A nanobody against a HicB-like antitoxin domain: side chains at the interface

The target was a bacterial HicB-like antitoxin domain, from a family whose members typically neutralise a partner toxin in a toxin-antitoxin pair. The binder was a nanobody, a single antibody domain that meets its target mainly through three loops, CDR1, CDR2 and CDR3. Residues are numbered sequentially along each chain as shown.

Target sequence: MGRRSLTVKKIRKTRRFTVVLERDEDGSYVASIPALAGCHTQGRSVDQAMRRIREAAELWLEVHRERRGGSLPTFDLVGVQQLDLPA

Starting nanobody sequence: QVQLQESGGGLVQPGGSLRLSCAASGSISSFQRLGWYRQPPGKQREWVATIIRNGRTFYADSVKGRFAISRDNAKNTVYLQMNDLKPEDTAVYYCNAMLRRSTSWGQGTQVTVSS

Structure prediction before any mutation:
């Protein structure tokens, strides 16, 4: 623990968002953020999709930024389940 | 950066249709996502529709089933077909294109739906 005292770290407001990654029929990865309507992208790899969804999220926040009334609803991720249903 | 220009807006009666076009100054085939946003009077800009590079489309719930986004890569143009228009669809519509770290917006085209 030899850190000088930089433990009083800079206070930054960060928000956590859940990214959903799905492999599409063409083998590409489609990424989306459910809390951010319209925040979708795709990539040829998981890494590319994750980079691109970050860029899409930054755009989303720019478009929807409001100084007072722009609070986003937040949810803590508890789990992800898949359901098999008759089709 | 690519330049985008929307066209096709206008005044239309409820239940009517319009087709918006967004002409790009360069190739759109490589863009990660292309989309339409709108800003209703007195409100913040909101997402309408997206088409991602592999052609899959996504829509806001309020327009699902009535609007269709498409693109013509040969013409470097993105379209928004708007059917069954309602007064709440009145807004300035913006085209948006995202490539890597670069984002481009058009100037907007006014759509007014009034009885």
């Amino acid at each position: 623990m030899g850190r000088r005292s930089l433990t009083v770290k800079k206070i930054r407001k960060t928000r956590r968002f859940t990214v959903v990654l799905e492999r599409d029929e063409d083998g590409s990865y489609v990424a989306s953020i459910p809390a951010l309507a319209g925040c979708h992208t795709q990539g040829r790899s998981v890494d590319q999709a994750m980079r691109r969804i970050r860029e899409a999220a930054e755009l989303w926040l720019e478009v929807h930024r409001e100084r007072r009334g722009g609070s986003l609803p937040t949810f803590d991720l508890v789990g992800v389940q898949q359901l098999d249903l008759p089709a | 950066q690519v330049q985008l220009q929307e066209s096709g807006g206008g005044l239309v009666q409820p239940g009517g249709s319009l087709r918006l076009s967004c002409a790009a100054s360069g190739s759109i085939s490589s863009f990660q996502r292309l989309g339409w946003y709108r800003q209703p009077p007195g409100k913040q800009r909101e997402w309408v529709a997206t088409i991602i590079r592999n052609g899959r489309t996504f829509y806001a719930d309020s327009v699902k089933g009535r609007f269709a986004i498409s693109r013509d890569n040969a013409k470097n143009t993105v379209y928004l077909q708007m059917n069954d228009l309602k007064p709440e669809d009145t807004a300035v519509y913006y085209c948006n294109a995202m490539l890597r770290r670069s984002t481009s917006w058009g100037q907007g085209t006014q759509v007014t739906v009034s009885s």

The effects described here are probable ones, but they, like the structures, were computed from a structural model and have not been tested in the laboratory.

The site on the target had two characters. One part was helical, with Leu59, Val63 and Ala56 offering greasy surface among the acidic Glu55, Glu58 and Glu62, and with the basic Arg52 nearby. The other was made of strands and loops: Val30, His40, Thr41 and Gln42, a small flat patch at Ala37 and Gly38, and an acidic corner at Asp24 and Asp26.

In the starting model, the binder's CDR2 covered the strands. Its Ile52 lay against Val30, His40, Thr41 and Gln42, Asn54 hydrogen-bonded to Asp24, Asp26 and Ser28, Arg56 formed a salt bridge with Asp24, and Phe58 rested on His40. CDR3 faced the helix, with Met98 against Glu55 and Ala56 and Thr103 against Leu59. In CDR1, Gln32 touched Arg52 and Arg33 hydrogen-bonded to the backbone of Gly38 and His40. This design was the first lead.

The first candidate carried the CDR2 mutations I52Y, R53K and N54P. Relative to the current lead, they weakened the predicted association with the target. Ile52 had filled a greasy spot on the strands, Arg53 had touched Gln42 while sitting close to the like-charged Arg44 and Arg52, and Asn54 had bonded to the acidic corner. The new side chains could not be placed with confidence. Proline has no polar side-chain group to replace asparagine's, which may have contributed, but the three changes were not separated. The lead was kept.

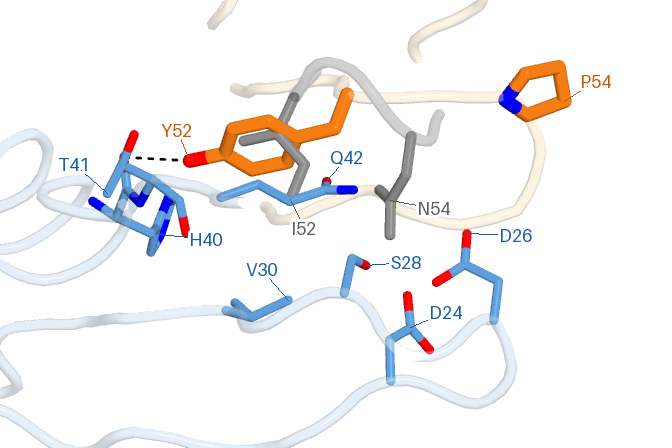
Close-up of I52Y and N54P near target residues Asp24, Asp26, Ser28, Val30, His40, Thr41 and Gln42, with the old side chains in gray, the new ones in orange and the target's residues in blue. Here and below, any dashes link polar atoms that lie close in one sampled model; only those that persist from model to model count as bonds in the text.

The next candidate was tagged F58V, also in CDR2; the binder was now predicted to bind the target far less readily. Phe58 had lain against the target's His40. The model gave no reliable position for Val58, but valine is smaller and lacks an aromatic ring, so it probably covered the histidine less well. The lead stayed as it was.

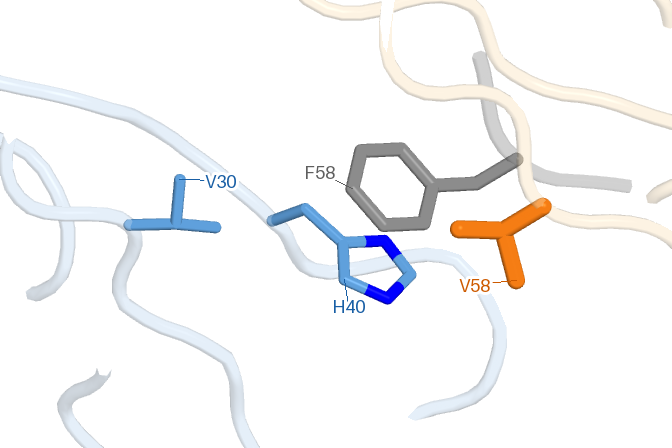
Close-up of F58V beside target residues Val30 and His40.

Another candidate combined Q32D in CDR1, T50M in CDR2 and R101L in CDR3. Upon these mutations, the complex with the target was predicted to form more readily. Asp32 gained a salt bridge with the target's Arg52, although it also sat near the like-charged Glu55. Met50 lay against Gly38 and His40, where Thr50 had made only slight contact with Gly38. Leu101 rested on Glu55 and Glu58, where Arg101 had only grazed Glu55. There were losses too: Arg33 gave up its hydrogen bonds to the backbone of Gly38 and His40 while gaining contact with Ala56, and Arg45 left Val63. The new contacts plausibly outweighed these losses, but the credit cannot be divided among the three mutations. This design became the current lead.

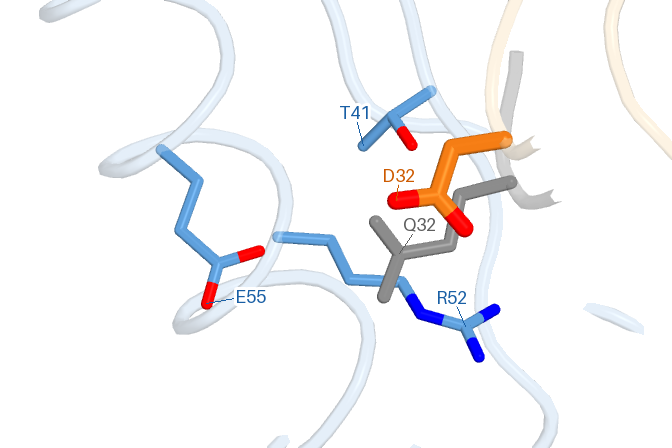
Close-up of Q32D with target residues Thr41, Arg52 and Glu55.

From the new lead came R53W, F58K and R100N. Predicted binding strength for this variant seemed far lower than for the current lead. Arg53 had touched Gln42, Phe58 had covered Val30 and His40, and Arg100 in CDR3 had brushed Glu55 and Leu59. None of the replacements had a trustworthy placement. Lysine in place of phenylalanine put a charge where a greasy ring had been, a likely part of the problem, though the mutations were only tried together. The lead was unchanged.

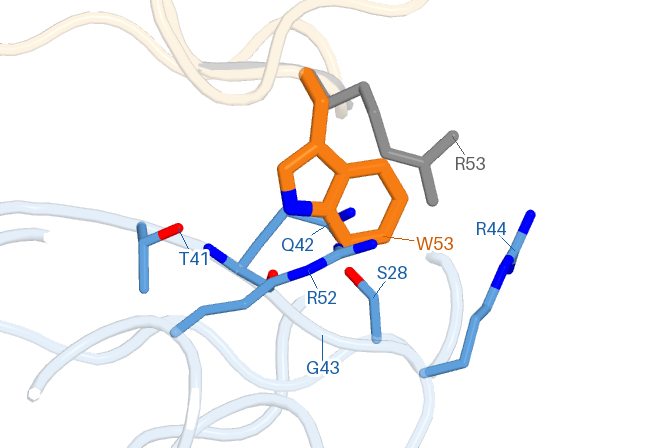
Close-up of R53W, laid onto the earlier design's pose, with target residues Ser28, Thr41, Gln42, Gly43, Arg44 and Arg52.

R33M tested a single position in CDR1. By the model's reckoning, the R33M variant was a much weaker binder than the current lead. Arg33 had rested on His40 and Ala56 and hydrogen-bonded to Thr41. Methionine is also long, but it has neither the charge nor the hydrogen-bonding groups of arginine, so the loss of that polar link is a reasonable explanation. The model left the new contacts unresolved, and the lead was retained.

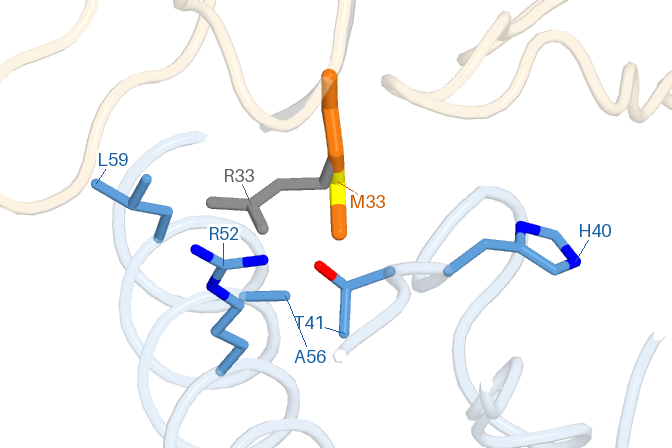
Close-up of R33M, laid onto the earlier design's pose, with target residues His40, Thr41, Arg52, Ala56 and Leu59.

M98L followed, in CDR3. Relative to the current lead, M98L weakened the predicted association with the target. Met98 had sat against Leu59 on the helix. Leucine is greasy too, and its position was uncertain, so the contacts did not explain why it fared worse. The lead remained in place.

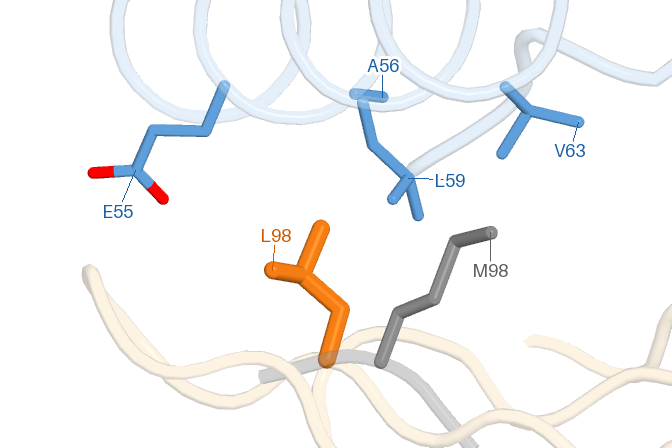
Close-up of M98L with target residues Glu55, Ala56, Leu59 and Val63.

The next candidate was tagged R53E; the binder was now expected to bind the target far less readily. This is a useful puzzle. Arg53 had touched Gln42 but sat close to the target's Arg52, a like charge, so a glutamate might have looked like an improvement on simple charge grounds. The prediction went the other way, and with no dependable pose for Glu53 the contacts offered no explanation. The mutation was not carried forward.

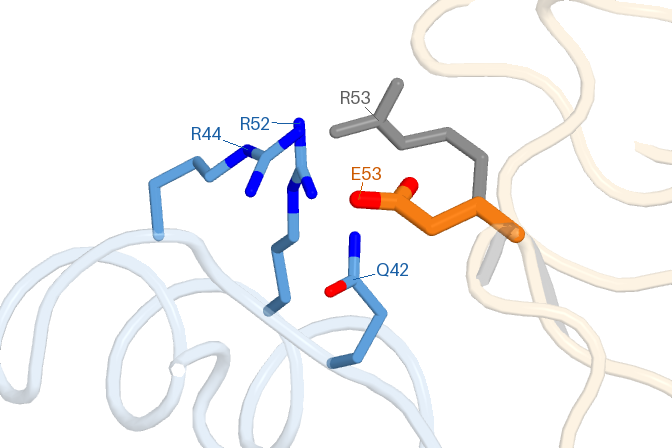
Close-up of R53E, laid onto the earlier design's pose, with target residues Gln42, Arg44 and Arg52.

Then came I52L. Upon I52L, the complex with the target was predicted to form about as readily. Leu52 kept the contacts Ile52 had made with Val30, His40, Thr41 and Gln42. Nearby, the backbone of Asn54 gained a hydrogen bond to Gln42, and Asp32 was no longer close to Glu55. Leucine and isoleucine are similar in size and greasiness, which probably accounts for the even result. With no gain, the lead was left alone.

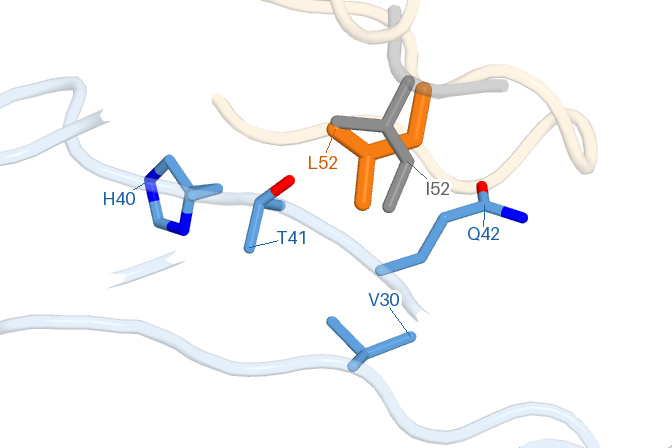
Close-up of I52L with target residues Val30, His40, Thr41 and Gln42.

A further CDR2 candidate joined M50F, I52L and R53S. Predicted binding strength for this variant seemed far lower than for the current lead. Met50 had lain on Gly38 and His40, and Arg53 on Gln42; the replacements were not placed reliably. Since I52L alone had been close to neutral, the trouble more likely came from M50F, R53S or the combination. The lead stood.

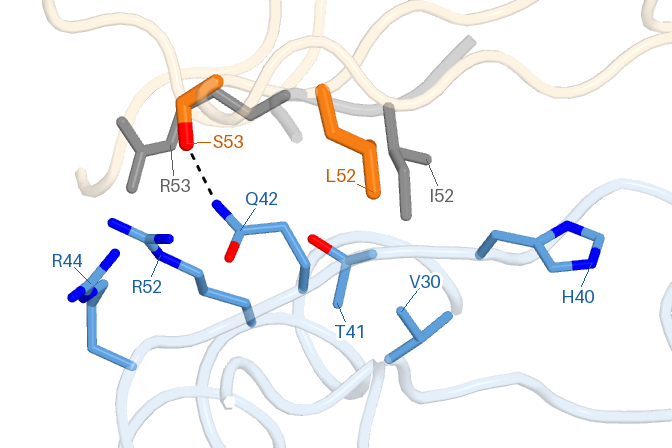
Close-up of I52L and R53S with target residues Val30, His40, Thr41, Gln42, Arg44 and Arg52.

R33A, F58I and L101R were then tried together. By the model's reckoning, this variant was a much weaker binder than the current lead. Alanine removed the long polar side chain that had reached Thr41, His40 and Ala56; isoleucine removed the ring that had covered Val30 and His40; and arginine replaced the leucine that had rested on Glu55 and Glu58. The new contacts were unclear and the shares of blame unknown, though the loss of arginine's polar group at position 33 probably mattered. The lead did not change.

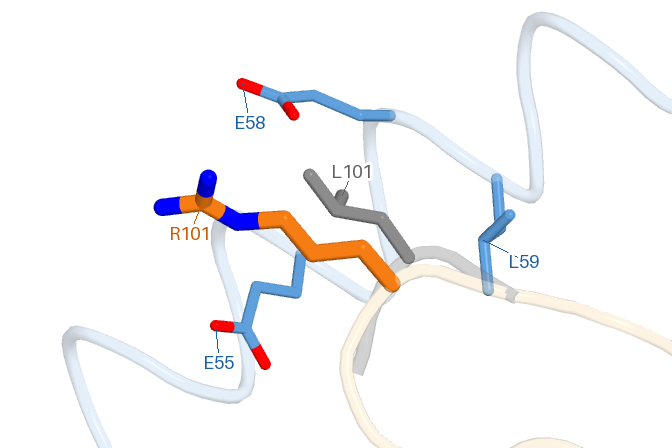
Close-up of L101R, laid onto the earlier design's pose, with target residues Glu55, Glu58 and Leu59.

Another CDR2 set was M50F, R53G and F58N. Relative to the current lead, these mutations greatly weakened the predicted association with the target. Met50 had covered Gly38 and His40, Arg53 had touched Gln42, and Phe58 had covered Val30 and His40. Glycine has no side chain to make such a contact, and asparagine is smaller and more polar than phenylalanine, so lost coverage was a likely factor. No single mutation could be blamed, and the variant was set aside.

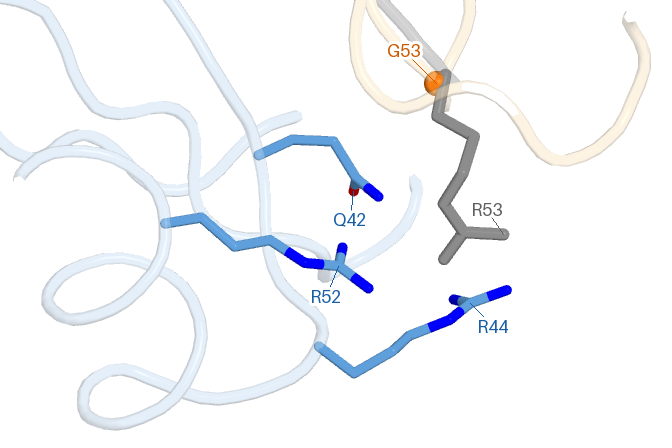
Close-up of R53G, laid onto the earlier design's pose, with target residues Gln42, Arg44 and Arg52.

The next candidate was tagged D32E, R53K and F58Y; the binder was now predicted to bind the target far less readily. Each mutation looked conservative, keeping the charge at positions 32 and 53 and the ring at 58. Before them, Asp32 had paired with Arg52, Arg53 had touched Gln42, and Phe58 had lain on Val30 and His40. With the new poses unsettled, the contacts did not show which change did the harm. The lead was kept.

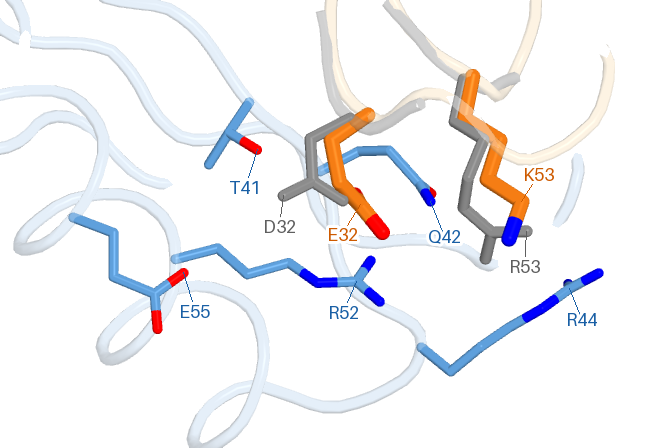
Close-up of D32E and R53K, laid onto the earlier design's pose, with target residues Thr41, Gln42, Arg44, Arg52 and Glu55.

R100F altered CDR3 alone. Upon R100F, the complex with the target was predicted to form far less readily. Arg100 had only grazed Glu55 and Leu59, yet its positive charge lay near an acidic residue, and phenylalanine removed that charge. This may be why the mutation was costly, though Phe100 had no clear placement. The lead was unaltered.

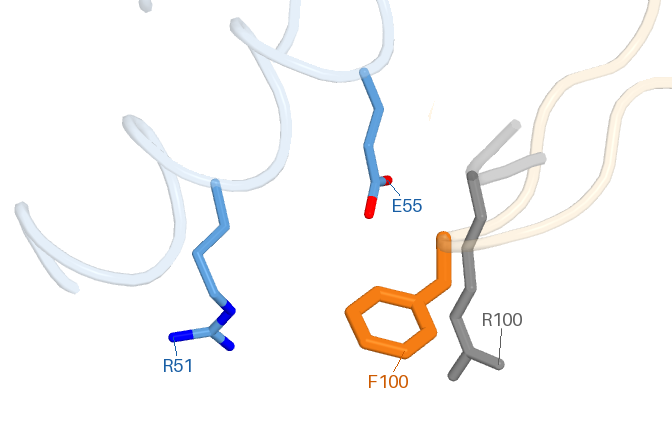
Close-up of R100F with target residues Arg51 and Glu55.

T103Q also changed one CDR3 residue. Predicted binding strength for the T103Q variant seemed far higher than for the current lead. Thr103 had made no lasting contact with the target in that lead. Gln103 lay against Leu59 and hydrogen-bonded to Glu62. Glutamine is longer than threonine and ends in a polar amide, which suits a greasy residue beside an acidic one. Tyr37 in the framework also gained contact with Val63, while Arg53 lost its contact with Gln42. This design became the current lead.

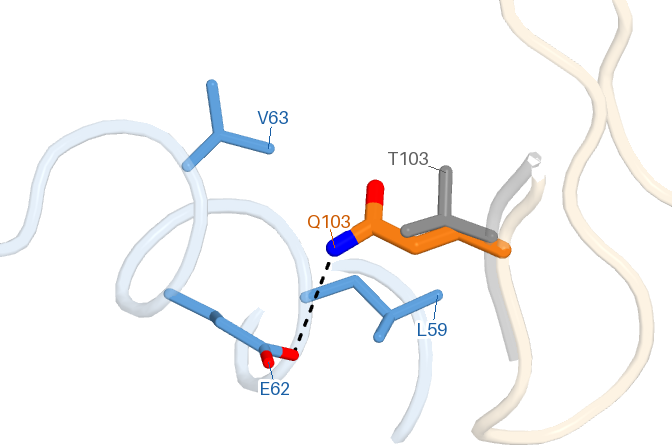
Close-up of T103Q with target residues Leu59, Glu62 and Val63.

R100F was then tried again, now beside Gln103. By the model's reckoning, the R100F variant was a much weaker binder than the current lead. In this lead Arg100 rested more firmly on Glu55, and phenylalanine again took away the positive charge beside that acid. Its own pose was not resolved, but the result agreed with the earlier one. The lead held.

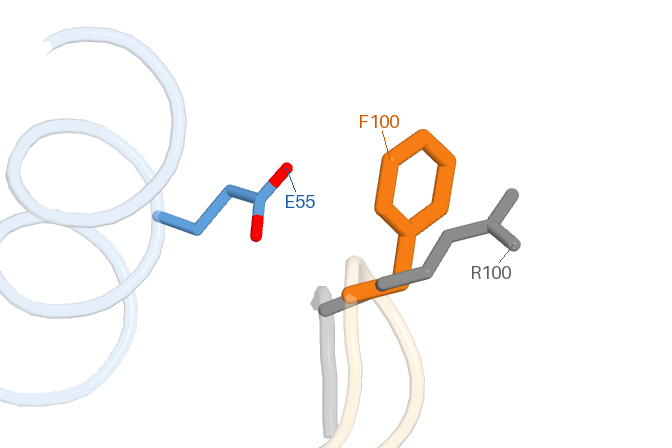
Close-up of R100F beside target residue Glu55.

L101V shortened a greasy CDR3 side chain. Relative to the current lead, L101V greatly weakened the predicted association with the target. Leu101 had touched both Glu55 and Glu58; Val101 kept Glu55 but lost Glu58. Valine's smaller size probably explains the lost contact, although the predicted penalty was large for so small a change. The lead was retained.

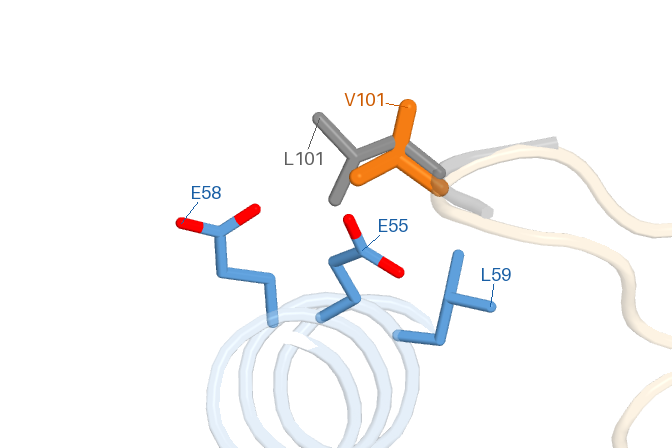
Close-up of L101V with target residues Glu55, Glu58 and Leu59.

The next candidate was tagged N54S; the binder was now predicted to bind the target far less readily. Asn54 had hydrogen-bonded to Asp24, Asp26 and Ser28 and rested on Gln42. Serine can still form hydrogen bonds, but it is smaller and probably could not serve all these partners. Its pose was uncertain, and the lead was not replaced.

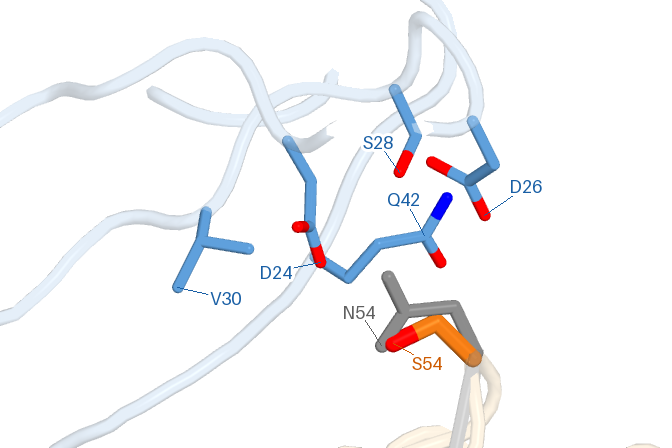
Close-up of N54S, laid onto the earlier design's pose, with target residues Asp24, Asp26, Ser28, Val30 and Gln42.

The best design overall was therefore the lead carrying Q32D, T50M, R101L and T103Q. It was predicted to bind far better than the starting nanobody, with moderate confidence in its modelled interface.

Final nanobody sequence: QVQLQESGGGLVQPGGSLRLSCAASGSISSFDRLGWYRQPPGKQREWVAMIIRNGRTFYADSVKGRFAISRDNAKNTVYLQMNDLKPEDTAVYYCNAMLRLSQSWGQGTQVTVSS

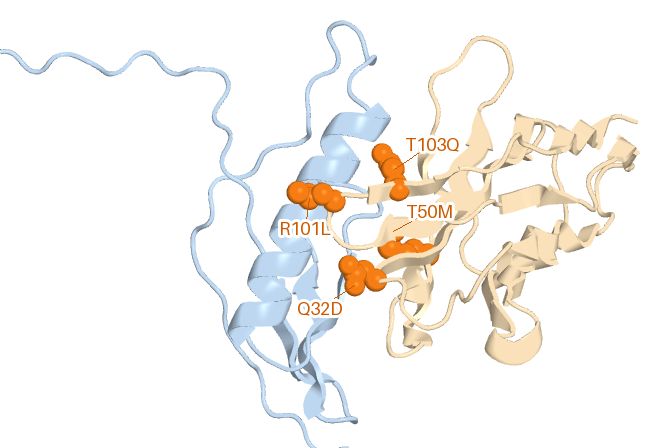
The whole final complex, with the target in pale blue, the binder in pale orange and the side chains that differ from the start as orange spheres.

What, then, did this target want from a binder? On the strands, the predictions favored a greasy, branched side chain at binder position 52, where isoleucine and leucine served about equally, and phenylalanine at 58 over His40. Valine at 58 was costly on its own, and the other replacements there failed only in company. Asparagine at 54 suited the acidic corner at Asp24 and Asp26, and serine was a poor substitute. At 33, the predictions favored arginine, long and able to hydrogen-bond to Thr41.

Along the helix, they favored glutamine at 103, touching Leu59 and bonding to Glu62, together with leucine at 101, methionine at 98 and a positively charged arginine at 100 near Glu55. Aspartate at 32, facing Arg52, and methionine at 50, on Gly38 and His40, arrived together with Leu101, so their separate worth remains unproven. Arginine at 53 was best left alone, even though charge did not explain why.

The predictions advise against trimming the side chains that fill these contacts, removing the polar groups that face the acids, or trusting a substitution merely because it looks conservative.